# Recognizing a cupin domain with a minibinder

A protein surface built from strands and loops poses a mixed chemical problem. Its exposed backbone groups need hydrogen-bond partners, its nonpolar side chains favor burial, and its charged side chains are already well served by water. The target here was a cupin domain-containing protein from an uncultured Shewanella species, and the binder was a 71-residue miniprotein. Every structure and binding effect described here was predicted by computation, not measured.

Target sequence: MNISISSLLLVFYFFFNSYAYAQSSEAKQQGIAVDVITQSDISWDGSPLPSYPTGQPEVTILKITIQPGVSLPIHEHPYINAGILTKGQLTVVREDNGKTLHLKAGDSITELVNIWHYGKNEGKTPAEIIVFYAGVKGKPVTILEKNQKHTSP

Starting binder: NRVEDFLDSLSPLEEQELMFYAAYKMAQQGLAAESEEDLEEYLEQMSDEEREQLLEEAKSNPDVYGVEDEQ

Predicted complex (target, then binder):
């Protein structure tokens, strides 16, 4: 029945150190990580973002899937909007000057506001983008461009 | 006019869904859908029933703008 005090202290010392090391390692591997994906007061083409609108806010989040080879019609957004491409690739083109942004999965976009643009999927797989719109209740978040070629004889 | 009345009957999100889906259907036929007028002309070629059917297709496939599934 005679366990020496020195032997007991050595066993406790090893257990204590092993426990502390394991806890420290777990905390580092399971900690919280915050990555800034975007923070901007301009759209992707360098245009300044507008002020927030007046009226009752209405948040819209869309998941838009664009199949390979498909181009969206030319449109604009009257409100600040931003998104993250979650799958595939997407090309965004500002209509009047041809400025172009190429997105791949994981990329964000702070989109154009009140500026005509379109998106196209030049890849071979579907593109998926999740877009947030900071809109106003009862107002559309997307407006299609009138075809100028069809309005004149 | 008839197409304008149809579009005016839709919510803004329904109209966006329909117009983007119509752009896909036009692309499948080799047609370019660059503007609202292009899409409206495409819709004008349809009967009222065909437009309603297209809207229902667009709504039934909210995550897929016109992909023909290989079922």
């Amino acid at each position: 029945m005679n366990i020496s005090i020195s032997s007991l202290l050595l066993v406790f010392y090893f257990f204590f150190n092993s426990y502390a090391y394991a806890q420290s390692s777990e905390a580092k591997q399971q900690g919280i990580a915050v990555d800034v994906i975007t923070q901007s007061d301009i759209s992707w083409d360098g245009s300044p973002l507008p002020s927030y609108p007046t009226g009752q806010p209405e948040v819209t989040i869309l998941k838009i899937t664009i199949q390979p080879g498909v181009s969206l019609p030319i449109h604009e957004h009257p409100y600040i909007n931003a998104g993250i491409l979650t799958k595939g690739q997407l090309t965004v083109v500002r209509e009047d000057n041809g400025k172009t942004l190429h997105l791949k999965a994981g990329d964000s976009i702070t989109e154009l506001v009140n500026i005509w643009h379109y998106g196209k999927n030049e890849g071979k797989t579907p593109a998926e983008i999740i877009v947030f719109y900071a809109g106003v209740k009862g107002k559309p978040v997307t407006i299609l461009e009138k075809n100028q070629k069809h309005t004149s004889p | 006019n008839r197409v304008e009345d149809f579009l005016d009957s839709l919510s803004p999100l329904e109209e966006q869904e329909l117009m983007f889906y119509a752009a896909y259907k036009m692309a499948q036929q080799g047609l370019a859908a660059e503007s609202e007028e292009d899409l409206e002309e495409y819709l004008e070629q349809m009967s009222d029933e065909e437009r309603e059917q297209l809207l229902e297709e667009a709504k039934s496939n909210p995550d897929v703008y016109g992909v023909e599934d290989e079922q």

A script chose the substitutions. Each candidate was built from, and compared with, the best design up to that point, called the parent.

## 1. Binder positions 12 and 36

The first candidate changed proline 12 to glutamine in helix 2 and glutamate 36 to threonine in helix 3. Their original partners were unknown because the starting binder could not be placed reliably on the target. The pair seemed to diminish predicted affinity. The candidate had no reliable placement either, so contacts offered no explanation.

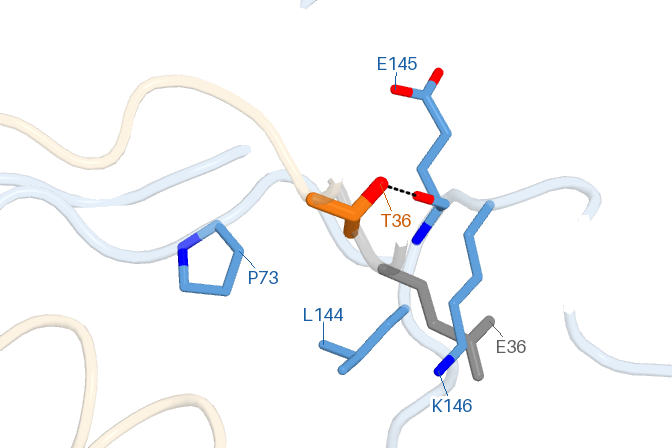
Glutamate 36 to threonine near target Pro73, Leu144, Glu145 and Lys146, with the old side chain gray, the new one orange and target residues blue. Here and below, any dashes link polar atoms that lie close in one sampled model; the text counts only contacts that most of the models share.

## 2. Binder positions 64, 69 and 70

Still without a defined interface, the starting binder received valine 64 to isoleucine and glutamate 70 to valine in loops, and aspartate 69 to valine in its strand. Predicted binding went up, and this became the parent.

Ile64 formed a backbone hydrogen bond to target Gln67, while Val69 grazed target Ile61 and Leu62. Val70 paired its backbone with target Ile61 and rested against that residue and Lys63. Replacing acids with valines, which favor extended backbones, may have helped this segment lie along the target strand, though no substitution was tested alone.

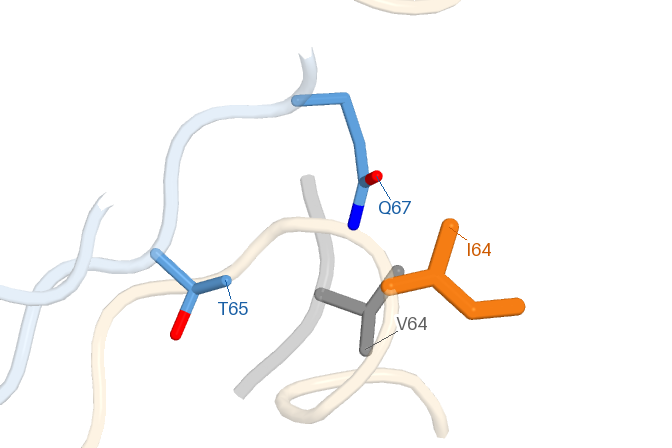
Valine 64 to isoleucine beside target Thr65 and Gln67.

## 3. Binder positions 16 and 36

Next came glutamine 16 to leucine in helix 2 and glutamate 36 to arginine. Gln16 had hydrogen-bonded to target Thr142, while Glu36 lay against target Leu144 and Lys146 and paired its backbone with Glu145. Engineered into the parent, the substitutions tightened modelled binding, and both were kept.

Leu16 covered Thr142 without the hydrogen bond, Arg36 retained the backbone pairing and the Lys146 contact, and binder Val70 reached target Leu62. Nonpolar contact may have contributed, but the credit could not be divided.

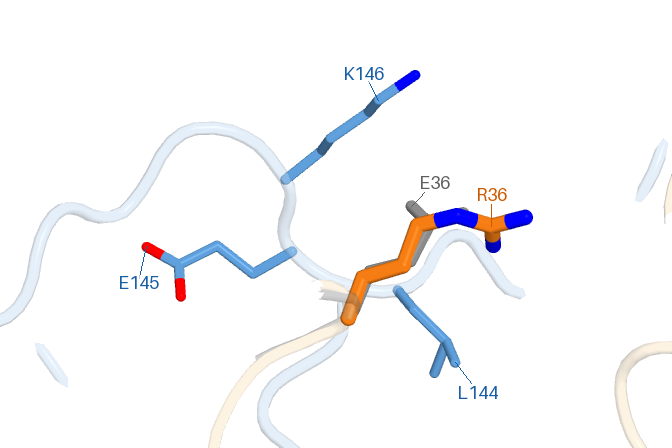
Glutamate 36 to arginine beside target Leu144, Glu145 and Lys146.

## 4. Binder position 69

The substitution was valine 69 to alanine, where the strand only brushed target Ile61 and Leu62. It probably left the binder holding the target about as tightly in the model, and the parent stood. Alanine made the same glancing contacts, suggesting that bulk mattered little here.

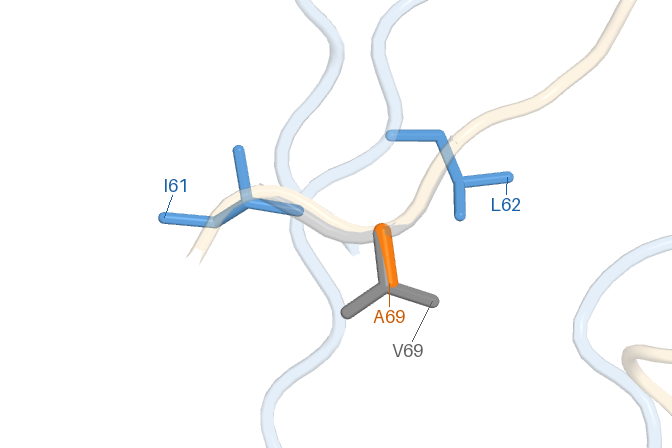
Valine 69 to alanine near target Ile61 and Leu62.

## 5. Binder position 12

This candidate changed proline 12 to leucine, removing a ring that sat against target Pro140. The substitution seemed to diminish predicted affinity and was dropped. Leucine touched target Lys139 as well as Pro140, while binder Arg36 came close to the like charge of target Lys146. The wider contact may not have repaid the loss of proline's backbone rigidity.

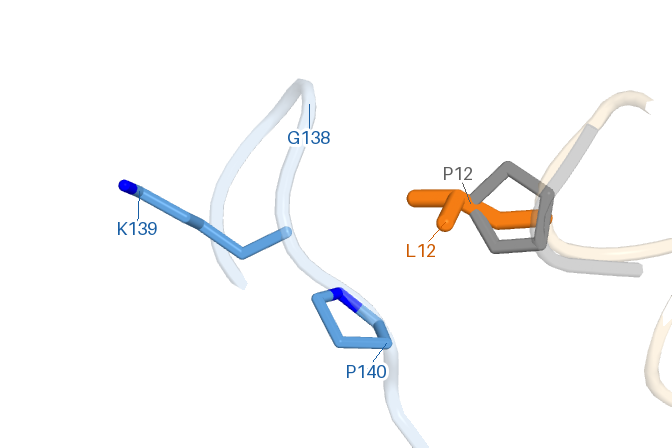
Proline 12 to leucine beside target Gly138, Lys139 and Pro140.

## 6. Binder positions 12 and 63

Here proline 12 to alanine accompanied aspartate 63 to histidine, in the loop preceding the strand. Pro12 had met target Pro140, and Asp63 had formed a salt bridge with target Lys63. Computed binding went down, so neither was kept. Alanine still reached Pro140, but histidine merely skimmed target Thr65. Either lost rigidity or the lost ion pair could have been responsible.

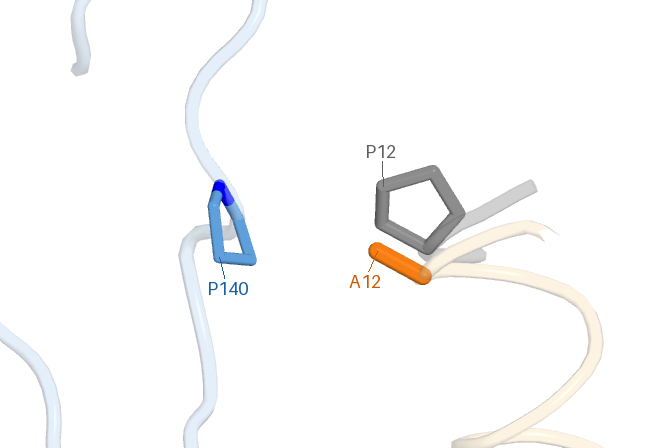
Proline 12 to alanine beside target Pro140.

## 7. Binder positions 38, 39 and 63

Helix 3 received aspartate 38 to glutamate and leucine 39 to lysine, alongside aspartate 63 to glutamate in the loop. The old residues had respectively grazed target His150, rested on target Pro73 and bridged to target Lys63. In the parent, these substitutions greatly loosened predicted binding and were rejected. The binder could no longer be placed reliably. Putting a charge against the nonpolar Pro73 ring was a plausible cause, but was not isolated.

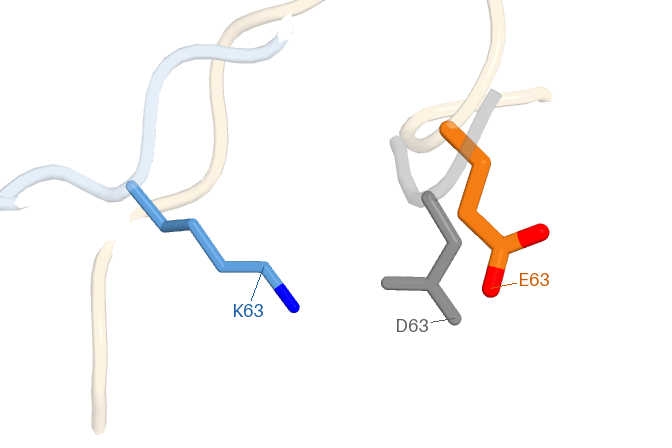
Aspartate 63 to glutamate near target Lys63.

## 8. Binder position 35

Just before helix 3, the substitution serine 35 to threonine altered a loop residue in faint contact with target Glu145 and His150. It probably left the binder gripping more tightly, as modelled, and was carried forward. Threonine only lightly touched target Glu145, Lys146 and Gln148, which did not explain the gain. Its branched side chain may have steadied the loop.

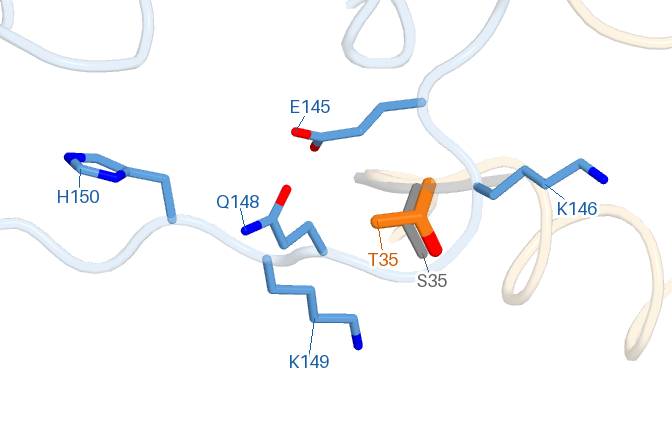
Serine 35 to threonine near target Glu145, Lys146, Gln148 and His150.

## 9. Binder positions 34 and 68

This candidate paired glutamate 34 to leucine in the loop with glutamate 68 to tryptophan in the strand. Glu34 had bonded backbone to backbone with target Ile74, and Glu68 held target Lys63 by both backbone pairing and a salt bridge. The pair seemed to reduce predicted affinity and was discarded.

Leu34 kept its bond, but Trp68 left Lys63 and only brushed target Ile61. Binder Val70 lost target Leu62 and Lys63, and binder Phe20 lost target Ile64. The bulky indole may have unsettled the strand.

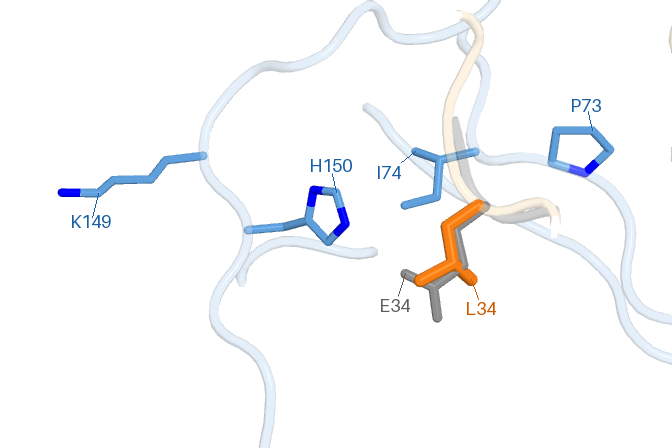
Glutamate 34 to leucine near target Pro73, Ile74, Lys149 and His150.

## 10. Binder positions 16 and 37

The substitutions were leucine 16 to glutamine and, in helix 3, glutamate 37 to aspartate. The old side chains had lain against target Thr142 and Asn147, respectively. Predicted binding stayed about level, and the parent remained. Gln16 regained its hydrogen bond to Thr142, while Asp37 touched target Lys146 and bonded to the Asn147 backbone. Leucine therefore appeared dispensable at position 16, at least alongside Asp37.

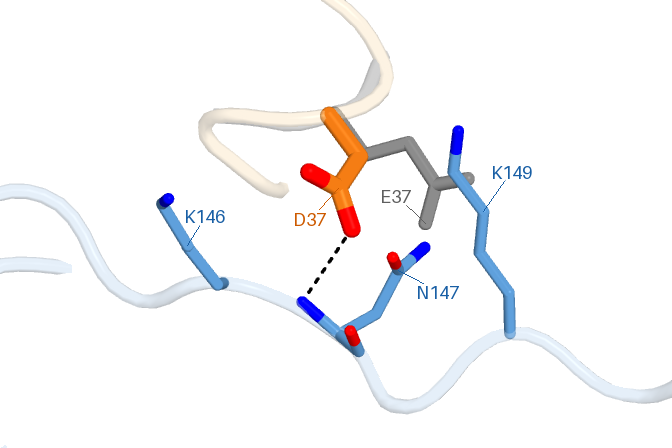
Glutamate 37 to aspartate beside target Lys146, Asn147 and Lys149.

## 11. Binder positions 34, 68 and 70

This candidate combined glutamate 34 to tyrosine, glutamate 68 to arginine and valine 70 to methionine. The old residues had paired backbones with target Ile74, Lys63 and Ile61, respectively. Built into the parent, the substitutions roughly preserved computed binding and were not adopted. Tyr34 kept its bond, but Arg68 only grazed Ile61 and Met70 found no lasting partner. The contacts did not explain why these losses were tolerated.

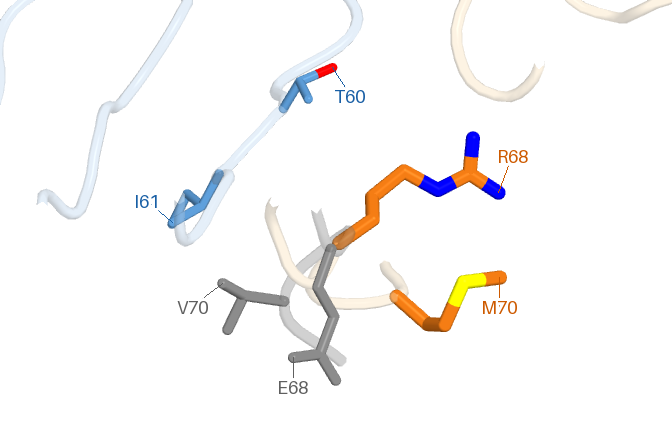
Valine 70 to methionine and glutamate 68 to arginine near target Thr60 and Ile61, with the old binder laid onto the new pose.

## 12. Binder positions 36 and 67

Here arginine 36 to tyrosine accompanied valine 67 to lysine in the strand. Arg36 had engaged target Leu144, Glu145 and Lys146, and Val67 had leaned on target Leu62. The pair probably left the modelled binder far more weakly attached, and was dropped.

Tyr36 reproduced arginine's contacts, whereas Lys67 had no stable partner. Binder Ile64 and Glu68 also lost their backbone bonds to the target. This pointed, without proof, to a charge at a nonpolar position disrupting the strand pairing.

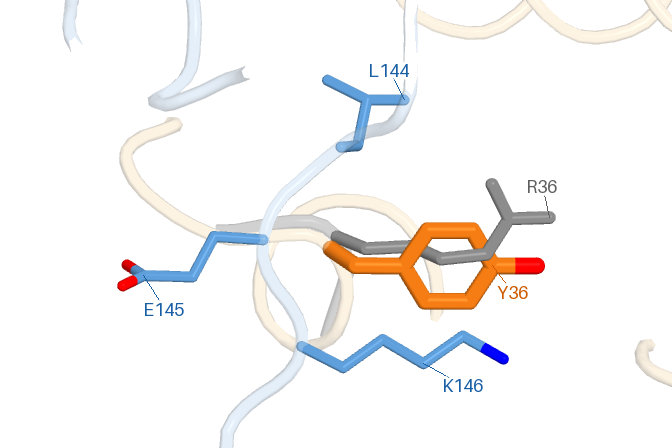
Arginine 36 to tyrosine beside target Leu144, Glu145 and Lys146.

## 13. Binder positions 20 and 34

The substitutions were phenylalanine 20 to tyrosine in helix 2 and glutamate 34 to arginine. Phe20 had nestled against target Ile64, Leu72 and Pro73, while Glu34 bonded to the target Ile74 backbone. Together they seemed to enhance predicted affinity, giving a new parent. Tyr20 retained Leu72 and Pro73, and Arg34 retained the backbone bond. No new contact at either position explained the gain or assigned the credit.

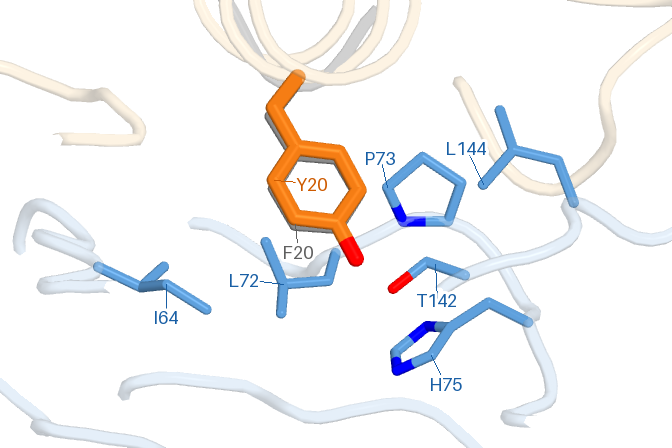
Phenylalanine 20 to tyrosine among target Ile64, Leu72, Pro73, His75, Thr142 and Leu144.

## 14. Binder position 68

The substitution glutamate 68 to serine shortened a residue that met target Lys63 through both backbone and salt bridge. Modelled binding stayed put, as did the parent. Serine kept only the backbone bond, while binder Tyr20 and Val67 gained contact with target Ile64. The ion pair apparently added little, perhaps because water competed for both charges.

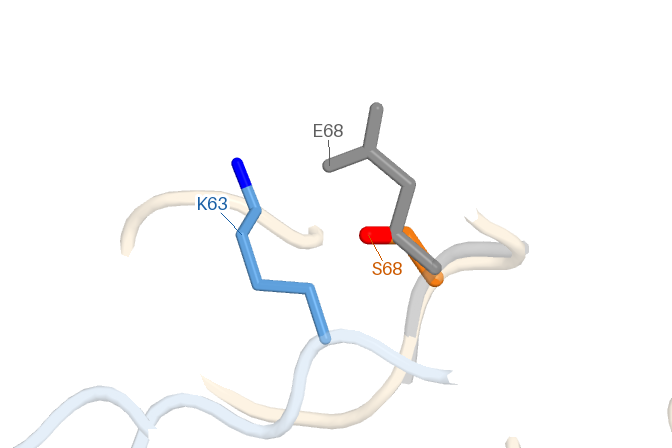
Glutamate 68 to serine beside target Lys63.

## 15. Binder position 63

This candidate changed aspartate 63 to leucine, at a residue that in the current parent only skimmed target Thr65 and Gln67. The substitution loosened predicted binding and was not retained. Leucine made similarly faint contacts, now including target Lys63. Binder Ala27, Glu37 and Tyr65 lost interactions with target Val70, Lys146 and Ile66, respectively. With no salt bridge to lose, the result suggested that aspartate helped shape the loop.

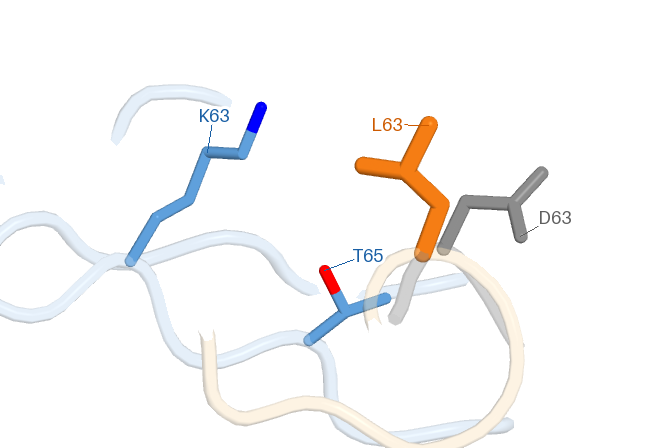
Aspartate 63 to leucine near target Lys63 and Thr65.

## 16. Binder positions 23, 37 and 68

In helix 2, alanine 23 to asparagine joined glutamate 37 to aspartate and glutamate 68 to serine. Ala23 had rested on target Pro73, Glu37 had hydrogen-bonded to target Lys146 and Asn147, and Glu68 had held target Lys63. The set probably left predicted binding about as tight, and the parent stood.

Asn23 added a bond to the target Ser71 backbone, Asp37 bonded to the Asn147 backbone, and Ser68 kept its backbone pairing. The new bonds may have merely replaced bonds to water.

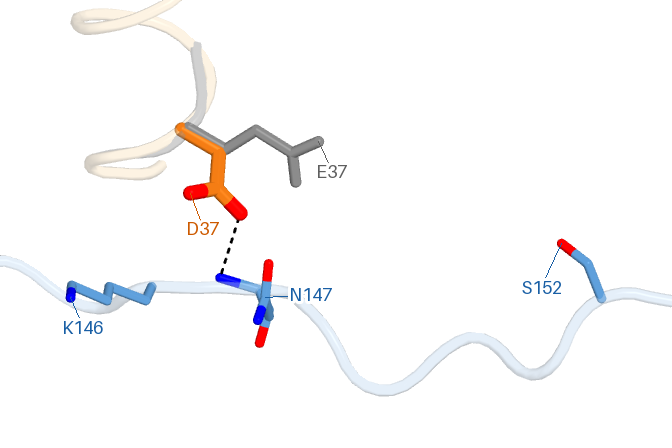
Glutamate 37 to aspartate near target Lys146, Asn147 and Ser152.

## 17. Binder positions 16, 63 and 68

The substitutions were leucine 16 to glutamine, aspartate 63 to alanine and glutamate 68 to tryptophan. Leu16 had covered target Thr142, Asp63 had brushed target Thr65 and Gln67, and Glu68 had paired with target Lys63. The combination seemed to diminish predicted affinity sharply and was rejected.

Gln16 bonded to Thr142, but Ala63 and Trp68 had no persistent contacts, and binder Glu37 lost its hydrogen bonds to the target. Since Gln16 had been tolerated earlier, the loop and strand changes were the likelier causes.

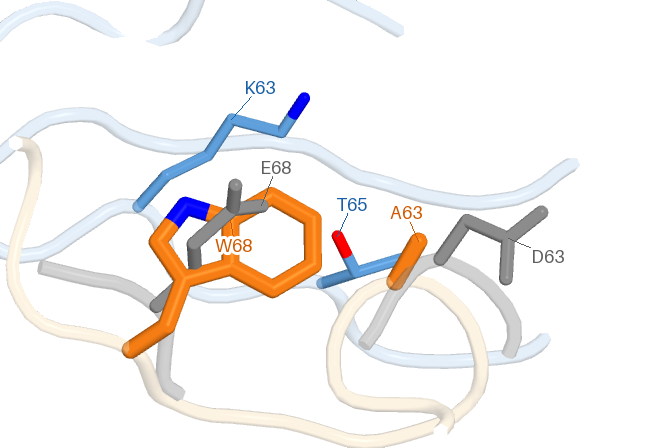
Glutamate 68 to tryptophan and aspartate 63 to alanine near target Lys63 and Thr65.

## 18. Binder position 37

Tested alone, glutamate 37 to aspartate shortened a residue that bonded to target Lys146 and Asn147. Computed binding held steady, and the parent was kept. Aspartate lost the Lys146 backbone pairing but bonded to the Asn147 backbone, and binder Thr35 gained a bond to Asn147. The polar network apparently accommodated either acid.

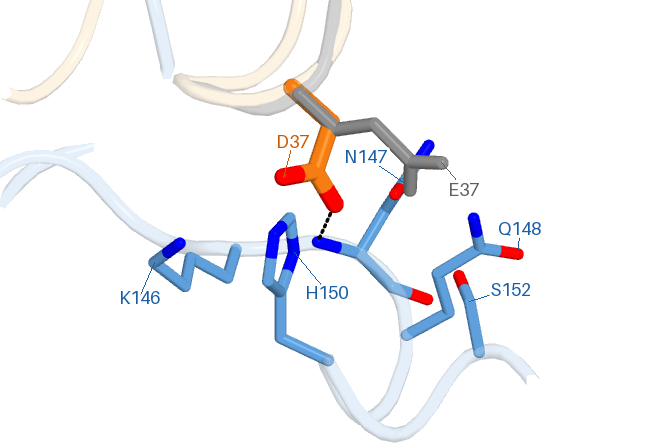
Glutamate 37 to aspartate near target Lys146, Asn147, Gln148 and His150.

## 19. Binder positions 23 and 37

This candidate combined alanine 23 to asparagine, against target Pro73, with glutamate 37 to aspartate, against target Lys146 and Asn147. Introduced into the parent, the pair roughly preserved predicted binding and was not adopted. Asn23 again bonded to the target Ser71 backbone, and Asp37 met target Asn147 and His150. Binder Tyr65 lost target Ile66 and Val70, which may have offset any benefit.

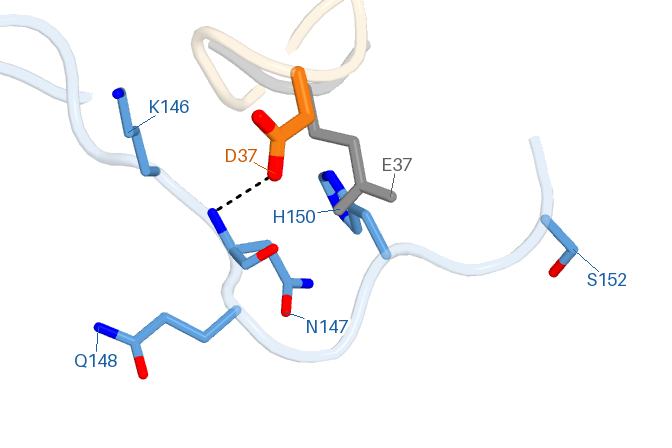
Glutamate 37 to aspartate beside target Lys146, Asn147, His150 and Ser152.

## What the target asked of a binder

Candidate 13 was the best design, with a confidently modelled interface and far better predicted binding than the start. It carried the new residues Leu16, Tyr20, Arg34, Thr35, Arg36, Ile64, Val69 and Val70.

Final binder: NRVEDFLDSLSPLEELELMYYAAYKMAQQGLAARTREDLEEYLEQMSDEEREQLLEEAKSNPDIYGVEVVQ

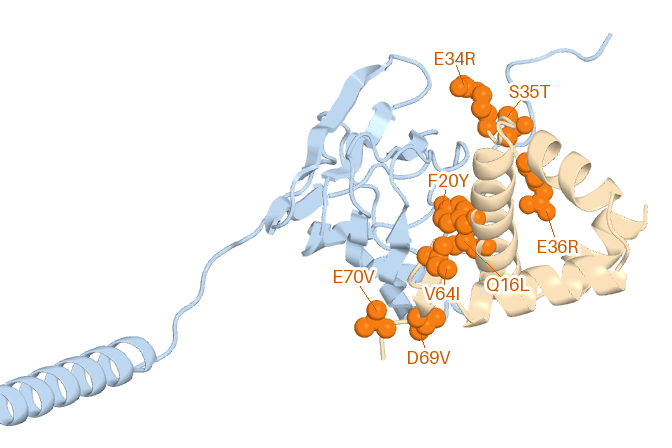
The final complex, with the target pale blue, the binder pale orange and side chains differing from the start as orange spheres.

The predictions favored backbone pairing supported by nonpolar contact. Binder Gly66, Glu68 and Val70 paired with target Thr65, Lys63 and Ile61, while binder Val67 and Leu13 covered target Leu62. Binder Tyr20 and Tyr65 set aromatic rings against target Leu72, and binder Tyr20, Ala23 and Leu39 surrounded target Pro73. Binder positions 34, 36 and 37 bonded to the backbone of target Ile74, Glu145 and Lys146.

Single substitutions favored proline over leucine at binder position 12, threonine over serine at 35 and aspartate over leucine at 63. Position 37 accepted either acid, 68 accepted serine and 69 accepted alanine. On the weaker evidence of combined changes, the predictions favored keeping nonpolar side chains at 39 and 67 and avoiding lysine at either, as well as tryptophan at 68. Extra polar bonds alone brought no evident gain in predicted binding.